The target was a MIP18 family-like domain-containing protein from Hyphomicrobiales.

Target sequence: MFPMPAHKISRSAILAALRDIEDPELGTDIVELGLIYAVGISEDGAVRIEMTTTTRFCPVSAFIAEAVKVRTDAVDGVSATIVEMVYDPAWSPEMMGRLPRE

Starting minibinder, 65 residues: GIDFEAEIREVRRDFRIAMRENDRELLIEILETIIELIRLARDNPEIRRQLQRLFRRVIRFYLAN

Backbone model:
């Protein structure tokens, strides 16, 4: 089956799906915390997500990243998801509420 | 060591001030304080949950204003 055109994939649907994921230490969703730095959608339906954790050495980062991948993969039209952990800039509370860049 | 009840009372007082004045810098300082307290309360689930609830209240005000 051919991948769906990227114009059908909704950035807002991706963000809504990710709001179900909470940071287990803070108990607040990762989108509100500003942990999602970028959401890029390719024309072939591939989604690239840049995200961080509240600390550099978060022991649960792999579980959070996997949850992000699983939830994004489930969004209509998404053919594949790559989640990249990034730590520059370092997260700070001032990032709360910021929308991810493209 | 840490008197969490006293720290929570102080955070709640600061939050009331920050809400009244819509002091966004104080809200950030409050959020930072709560995060630190949550980390210090790792071995006290009841206190940690109380702090997480307070964190949610502060962040929701911050995002709404």
């Amino acid at each position: 089956m051919f991948p769906m055109p990227a114009h059908k994939i909704s950035r807002s649907a991706i963000l809504a799906a990710l709001r179900d994921i909470e940071d287990p230490e803070l108990g607040t969703d990762i989108v509100e915390l500003g942990l999602i730095y970028a959401v890029g959608i390719s024309e072939d339906g591939a989604v690239r997500i840049e995200m961080t954790t509240t600390t550099r050495f978060c022991p649960v980062s792999a579980f959070i990243a996997e949850a992000v991948k699983v939830r994004t993969d489930a969004v209509d039209g998404v053919s594949a998801t790559i989640v990249e952990m990034v730590y520059d800039p370092a997260w700070s509370p001032e990032m709360m509420g910021r929308l991810p860049r493209e | 060591g840490i008197d969490f009840e006293a720290e929570i009372r102080e955070v709640r007082r600061d939050f009331r001030i920050a809400m009244r004045e819509n002091d966004r810098e104080l809200l950030i300082e409050i959020l930072e304080t709560i995060i630190e307290l949550i980390r210090l309360a790792r071995d006290n689930p009841e206190i940690r949950r109380q702090l997480q609830r307070l964190f949610r209240r502060v962040i929701r005000f911050y995002l709404a204003n």

The site combined a target loop from Pro24 to Asp29, the helical residues Glu32 and Leu33, Thr54 and Thr55, and a stretch between Trp91 and Gly97. It offered acidic groups, exposed backbone and hydrophobic side chains to the binder's second and third helices. All structures and binding outcomes here were predicted computationally, not measured. Each candidate was built from, and compared with, the best design so far, called the template.

## Candidate 1: R39Y/R56I/L63Y

Binder Arg39 formed a salt bridge with target Glu25 and a hydrogen bond to Thr54. Binder Arg56 engaged target Glu22 and the Gly27 backbone, while Leu63 lay against target Glu32 and Met96. Replacing all three brought a large predicted loss, with no reliable pose. Removing two salt bridges probably hurt, but the effects could not be separated.

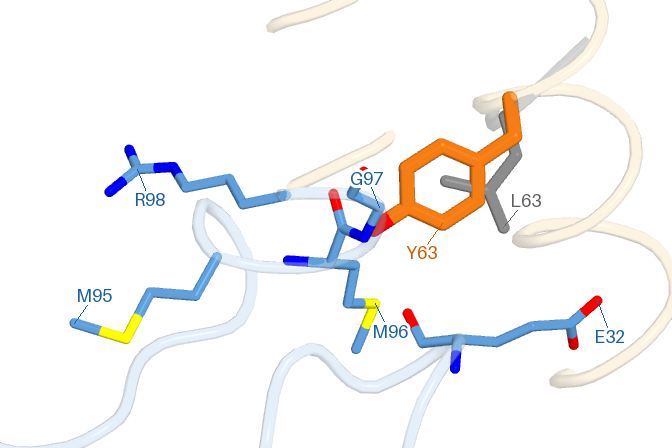
L63Y overlaid on the template's pose, with the old side chain gray, the new one orange, and target residues including Glu32, Met96 and Gly97 blue. Each close-up shows one of several predicted models, with close polar atoms joined by dashes; the text counts only contacts that most of the models share.

## Candidate 2: I38T

Ile38, on the binder's second helix, rested against target Glu25. Threonine gave a predicted loss, and the binder could not be placed confidently. A smaller, polar residue may have weakened local packing or the helix itself.

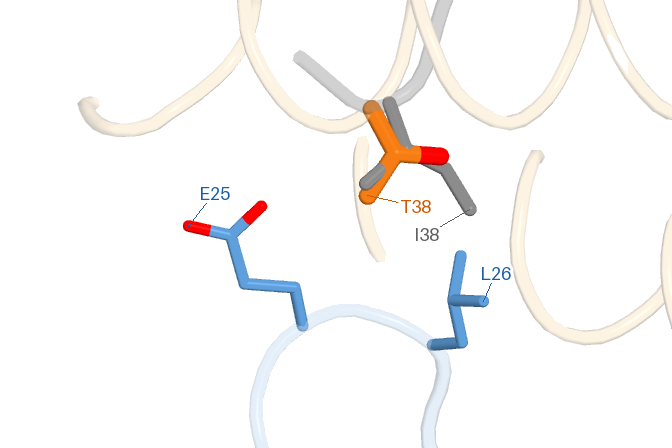
I38T beside target Glu25 and Leu26.

## Candidate 3: Q50R

Gln50, on the binder's third helix, had no consistent contact with the target. Predicted binding was essentially unchanged, and the mutation was not kept. Arginine found no lasting partner either, suggesting that extra positive charge did little unless it reached an acidic group.

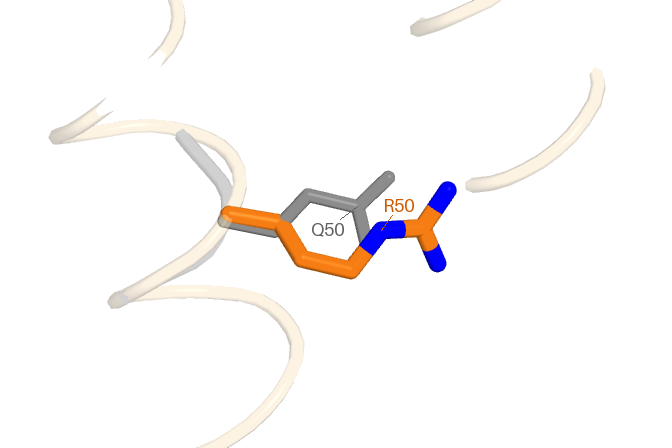
Q50R, with no target residue near enough to draw.

## Candidate 4: L31A

Leu31, on the binder's second helix, only grazed target Pro93 and Met96. Trimming it to alanine produced a large predicted gain, and this became the template. Alanine made similarly faint contact, but binder Ile59 now reached target Leu33, and binder Tyr62 met target Met96. The leucine's bulk may have kept the neighboring helix from settling in.

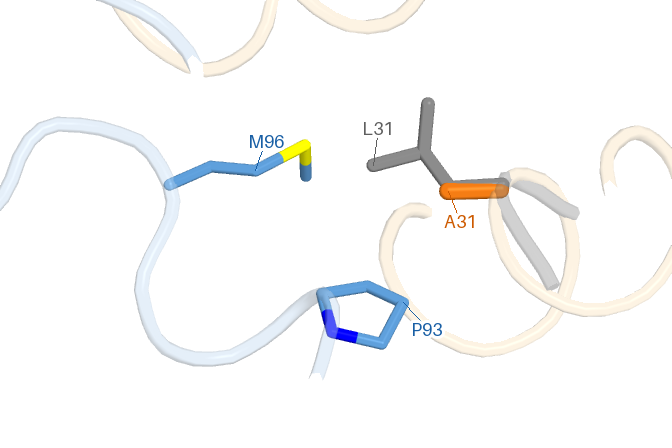
L31A near target Pro93 and Met96.

## Candidate 5: R39V

Arg39, on the binder's second helix, lay along target Glu25 and paired with its charge. A large predicted loss followed the switch to valine, which made no stable target contact. This single mutation pointed to the value of a long, positive side chain here.

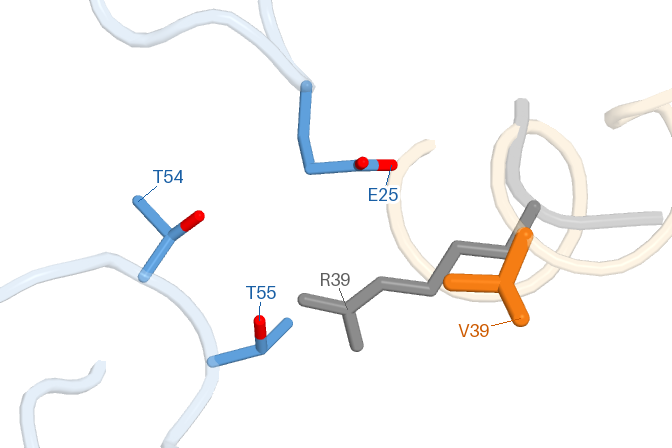
R39V with target Glu25, Thr54 and Thr55.

## Candidate 6: L63F

Leu63, near the end of the binder's third helix, touched target Glu32 in this template. Phenylalanine caused a large predicted loss and left no dependable pose. An aromatic ring may have been too bulky, which would also fit the tyrosine in candidate 1.

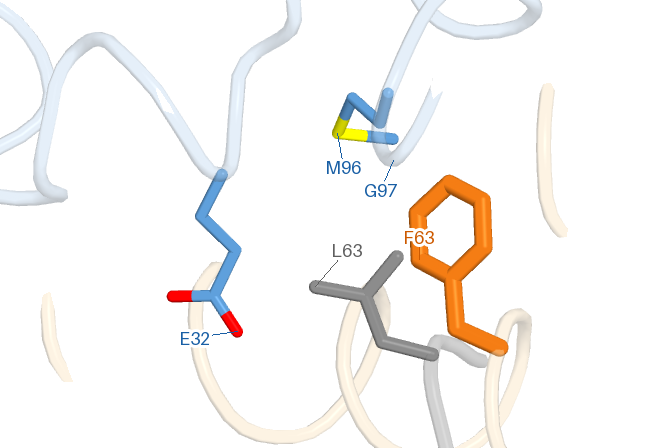
L63F beside target Glu32, Met96 and Gly97.

## Candidate 7: Q52D/F55Y/I59R

These mutations ran along the binder's third helix. Gln52 hydrogen-bonded to the target's Glu25 backbone, Phe55 covered target Leu26, Thr28 and Leu33, and Ile59 contacted target Thr28, Glu32, Leu33 and Met96. The result was a large predicted loss, with the binding mode unresolved. An acid near target Glu25 or a hydroxyl in a hydrophobic patch could have been responsible, though neither was isolated here.

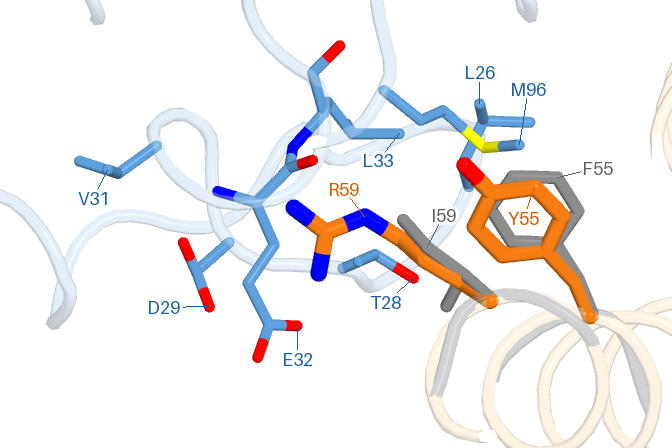
F55Y and I59R overlaid on the template's pose, among target residues including Leu26, Thr28, Glu32, Leu33 and Met96.

## Candidate 8: A31G/R39H/F55Y

In the binder, Ala31 skimmed target Pro93 and Met96, Arg39 paired with target Glu25, and Phe55 sat on target Leu26, Thr28 and Leu33. Together the mutations led to a large predicted loss. No trustworthy pose emerged. Losing the arginine might have been enough, as in candidate 5, though glycine also tends to destabilize helices.

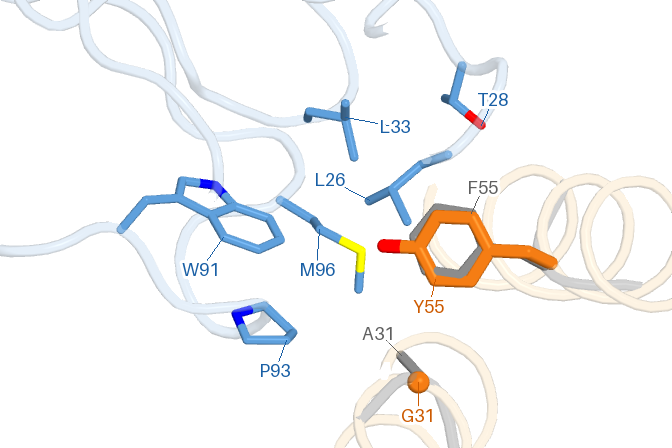
F55Y and A31G overlaid on the template's pose, with target Leu26, Thr28, Leu33, Trp91, Pro93 and Met96.

## Candidate 9: I59K

Binder Ile59 was nestled among target Thr28, Glu32, Leu33 and Met96. Lysine delivered a large predicted gain and was carried forward. It gave up Leu33 but kept the other packing, adding a hydrogen bond to Thr28 and a salt bridge with target Glu32. Binder Ala31 also settled onto target Pro93, and binder Leu63 onto target Met96.

Lysine probably suited this mixed surface because its carbon chain could pack while its tip satisfied polar groups. The arginine in candidate 7 had come with two other mutations, so it said little about positive charge here.

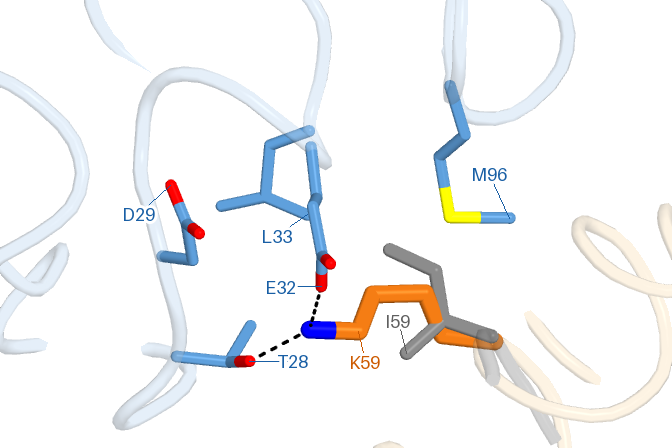
I59K among target Thr28, Asp29, Glu32, Leu33 and Met96.

## Candidate 10: F55L

Binder Phe55 now spanned target Leu26, Thr28, Leu33 and Met96. With leucine there was a predicted loss. Only the Leu26 contact survived, so hydrophobicity without the ring's reach was apparently insufficient.

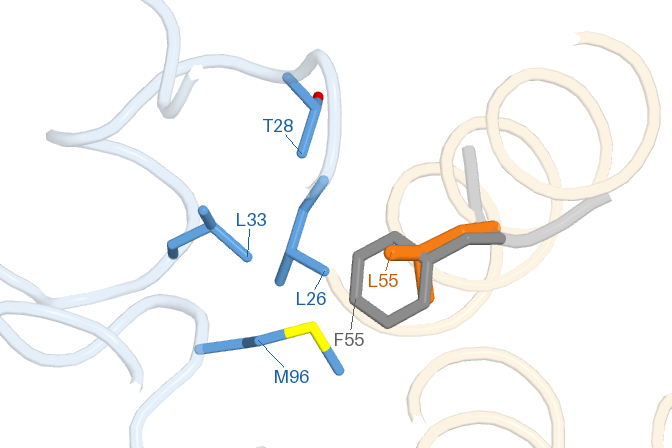
F55L facing target Leu26, Thr28, Leu33 and Met96.

## Candidate 11: I28V/R56K/L63I

Ile28, on the binder's second helix, contacted target Pro93 and Glu94. On the third, Arg56 hydrogen-bonded to the target's Gly27 backbone and leaned on Thr28, while Leu63 met target Glu32 and Met96. The combination earned a predicted gain and became the template.

Val28 retained only target Glu94, Lys56 preserved the arginine's contacts, and Ile63 added target Gly97. Elsewhere, binder Tyr62 picked up packing and a backbone hydrogen bond with target Glu94, while binder Arg39 lost a hydrogen bond to the target's Thr54 backbone. The end of the third helix may have fitted more closely, but no single mutation could be credited.

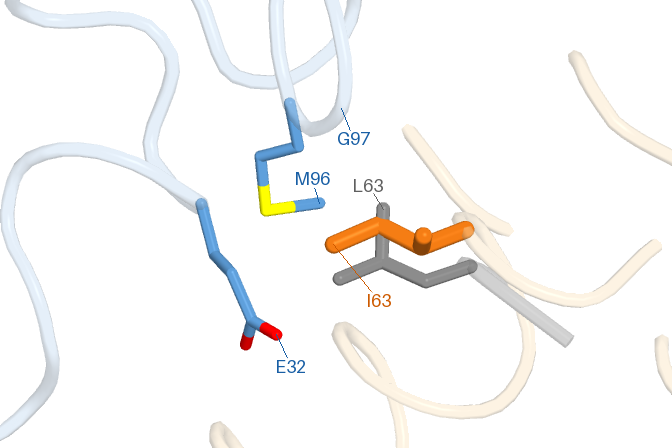
L63I beside target Glu32, Met96 and Gly97.

## Candidate 12: Q52F

Binder Gln52 hydrogen-bonded to the backbone of target Glu25 and lay against Leu26. The predicted loss with phenylalanine was large, and the binder's placement became uncertain. The likely cost was the hydrogen bond, which a phenyl ring could not supply.

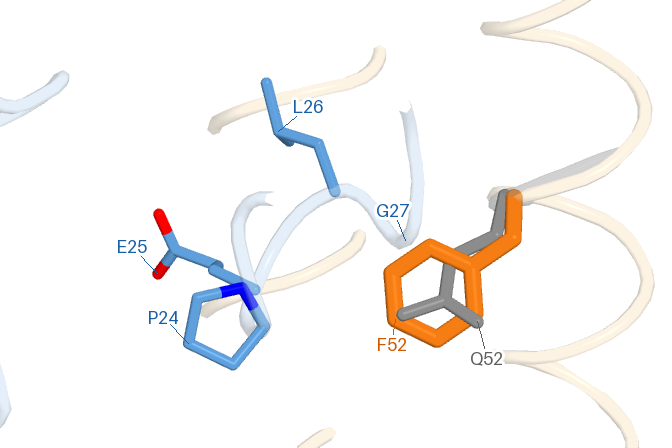
Q52F overlaid on the template's pose, next to target Pro24, Glu25, Leu26 and Gly27.

## Candidate 13: I38A/R39Q/K56R

On the binder, Ile38 now only brushed target Glu25 and Leu26, Arg39 held its salt bridge to target Glu25, and Lys56 engaged target Gly27 and Thr28. This set showed a predicted loss. Ala38 and Gln39 made only glancing contact with the target, whereas Arg56 kept the lysine's partners. The missing salt bridge was a plausible cause, though the other mutations may have contributed.

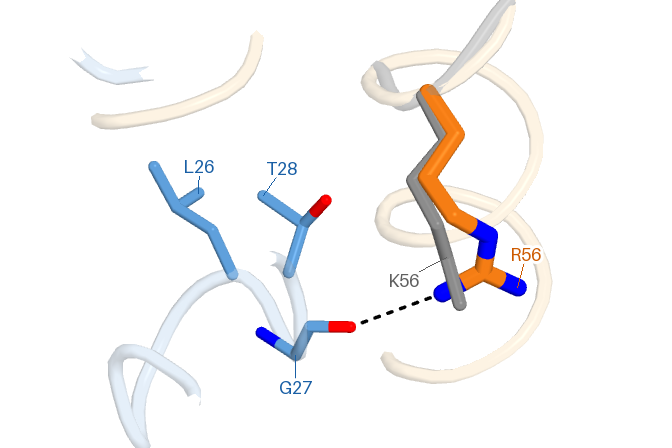
K56R with target Leu26, Gly27 and Thr28.

## Candidate 14: Q52D

Aspartate replaced binder Gln52, the partner of target Leu26 and the Glu25 backbone. It produced a large predicted loss. Asp52 held no persistent contact, and binder Phe55 and Lys56 both lost their packing against target Thr28. Like phenylalanine, aspartate lacked a side-chain hydrogen bond donor, and its charge was probably unwelcome beside the acidic loop.

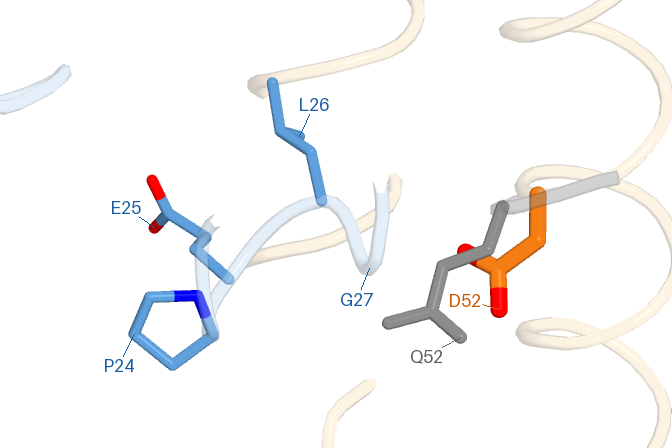
Q52D next to target Pro24, Glu25, Leu26 and Gly27.

## Candidate 15: Y62W

Tyr62, on the binder's third helix, rested on target Glu94 and Met96 and hydrogen-bonded to the Glu94 backbone. Tryptophan was about neutral in the prediction, so the template kept tyrosine. The new ring covered the same residues and bonded to the Met96 backbone instead, apparently an even trade.

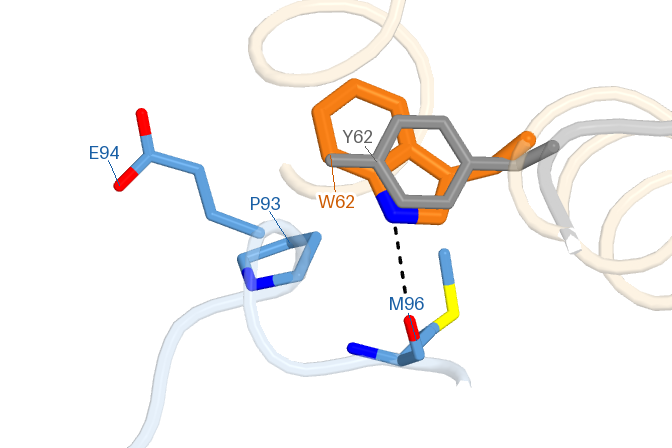
Y62W with target Pro93, Glu94 and Met96.

## Candidate 16: F55I

Binder Phe55 still bridged target Leu26, Thr28, Leu33 and Met96. Isoleucine incurred a large predicted loss. It scarcely reached Leu26, and binder Ile63 lost contact with target Glu32. As with leucine, a smaller aliphatic side chain seemed unable to fill the patch.

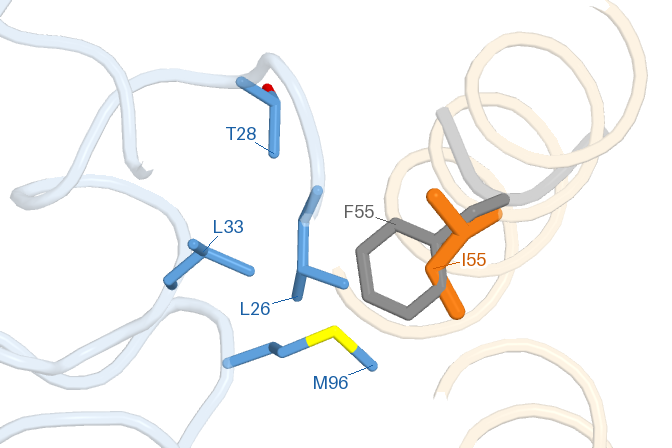
F55I facing target Leu26, Thr28, Leu33 and Met96.

## The final design and its lessons

Candidate 11 was the best overall. It carried I28V/L31A/R56K/I59K/L63I and showed a large predicted gain over the start, with a confidently modelled interface.

Final sequence: GIDFEAEIREVRRDFRIAMRENDRELLVEIAETIIELIRLARDNPEIRRQLQRLFKRVKRFYIAN

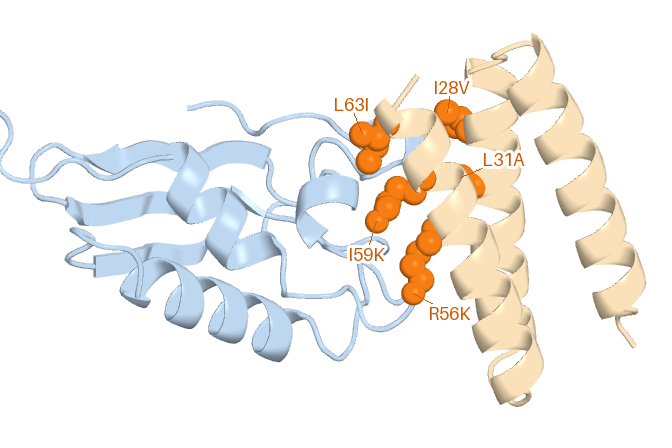
The final complex, with the target pale blue, the binder pale orange, and side chains that differ from the start as orange spheres.

The predictions favored a hydrophobic center surrounded by well-placed polar groups. Binder Phe55 covered the target's Leu26, Leu33 and Met96 patch, while binder Ile35, never varied, met target Leu26 and Trp91. Around them, the preferred binder residues were Arg39 for target Glu25, Lys59 for target Thr28 and Glu32, and Gln52 for the target loop's backbone. A small alanine was favored at binder position 31. Position 56 made the same contacts with lysine or arginine, 62 accepted tyrosine or tryptophan, and 63 suited leucine or isoleucine.

The predictions argued against removing the binder's Arg39, putting threonine at 38, placing aspartate or phenylalanine at 52, shrinking Phe55 to an aliphatic residue, or introducing an aromatic ring at 63.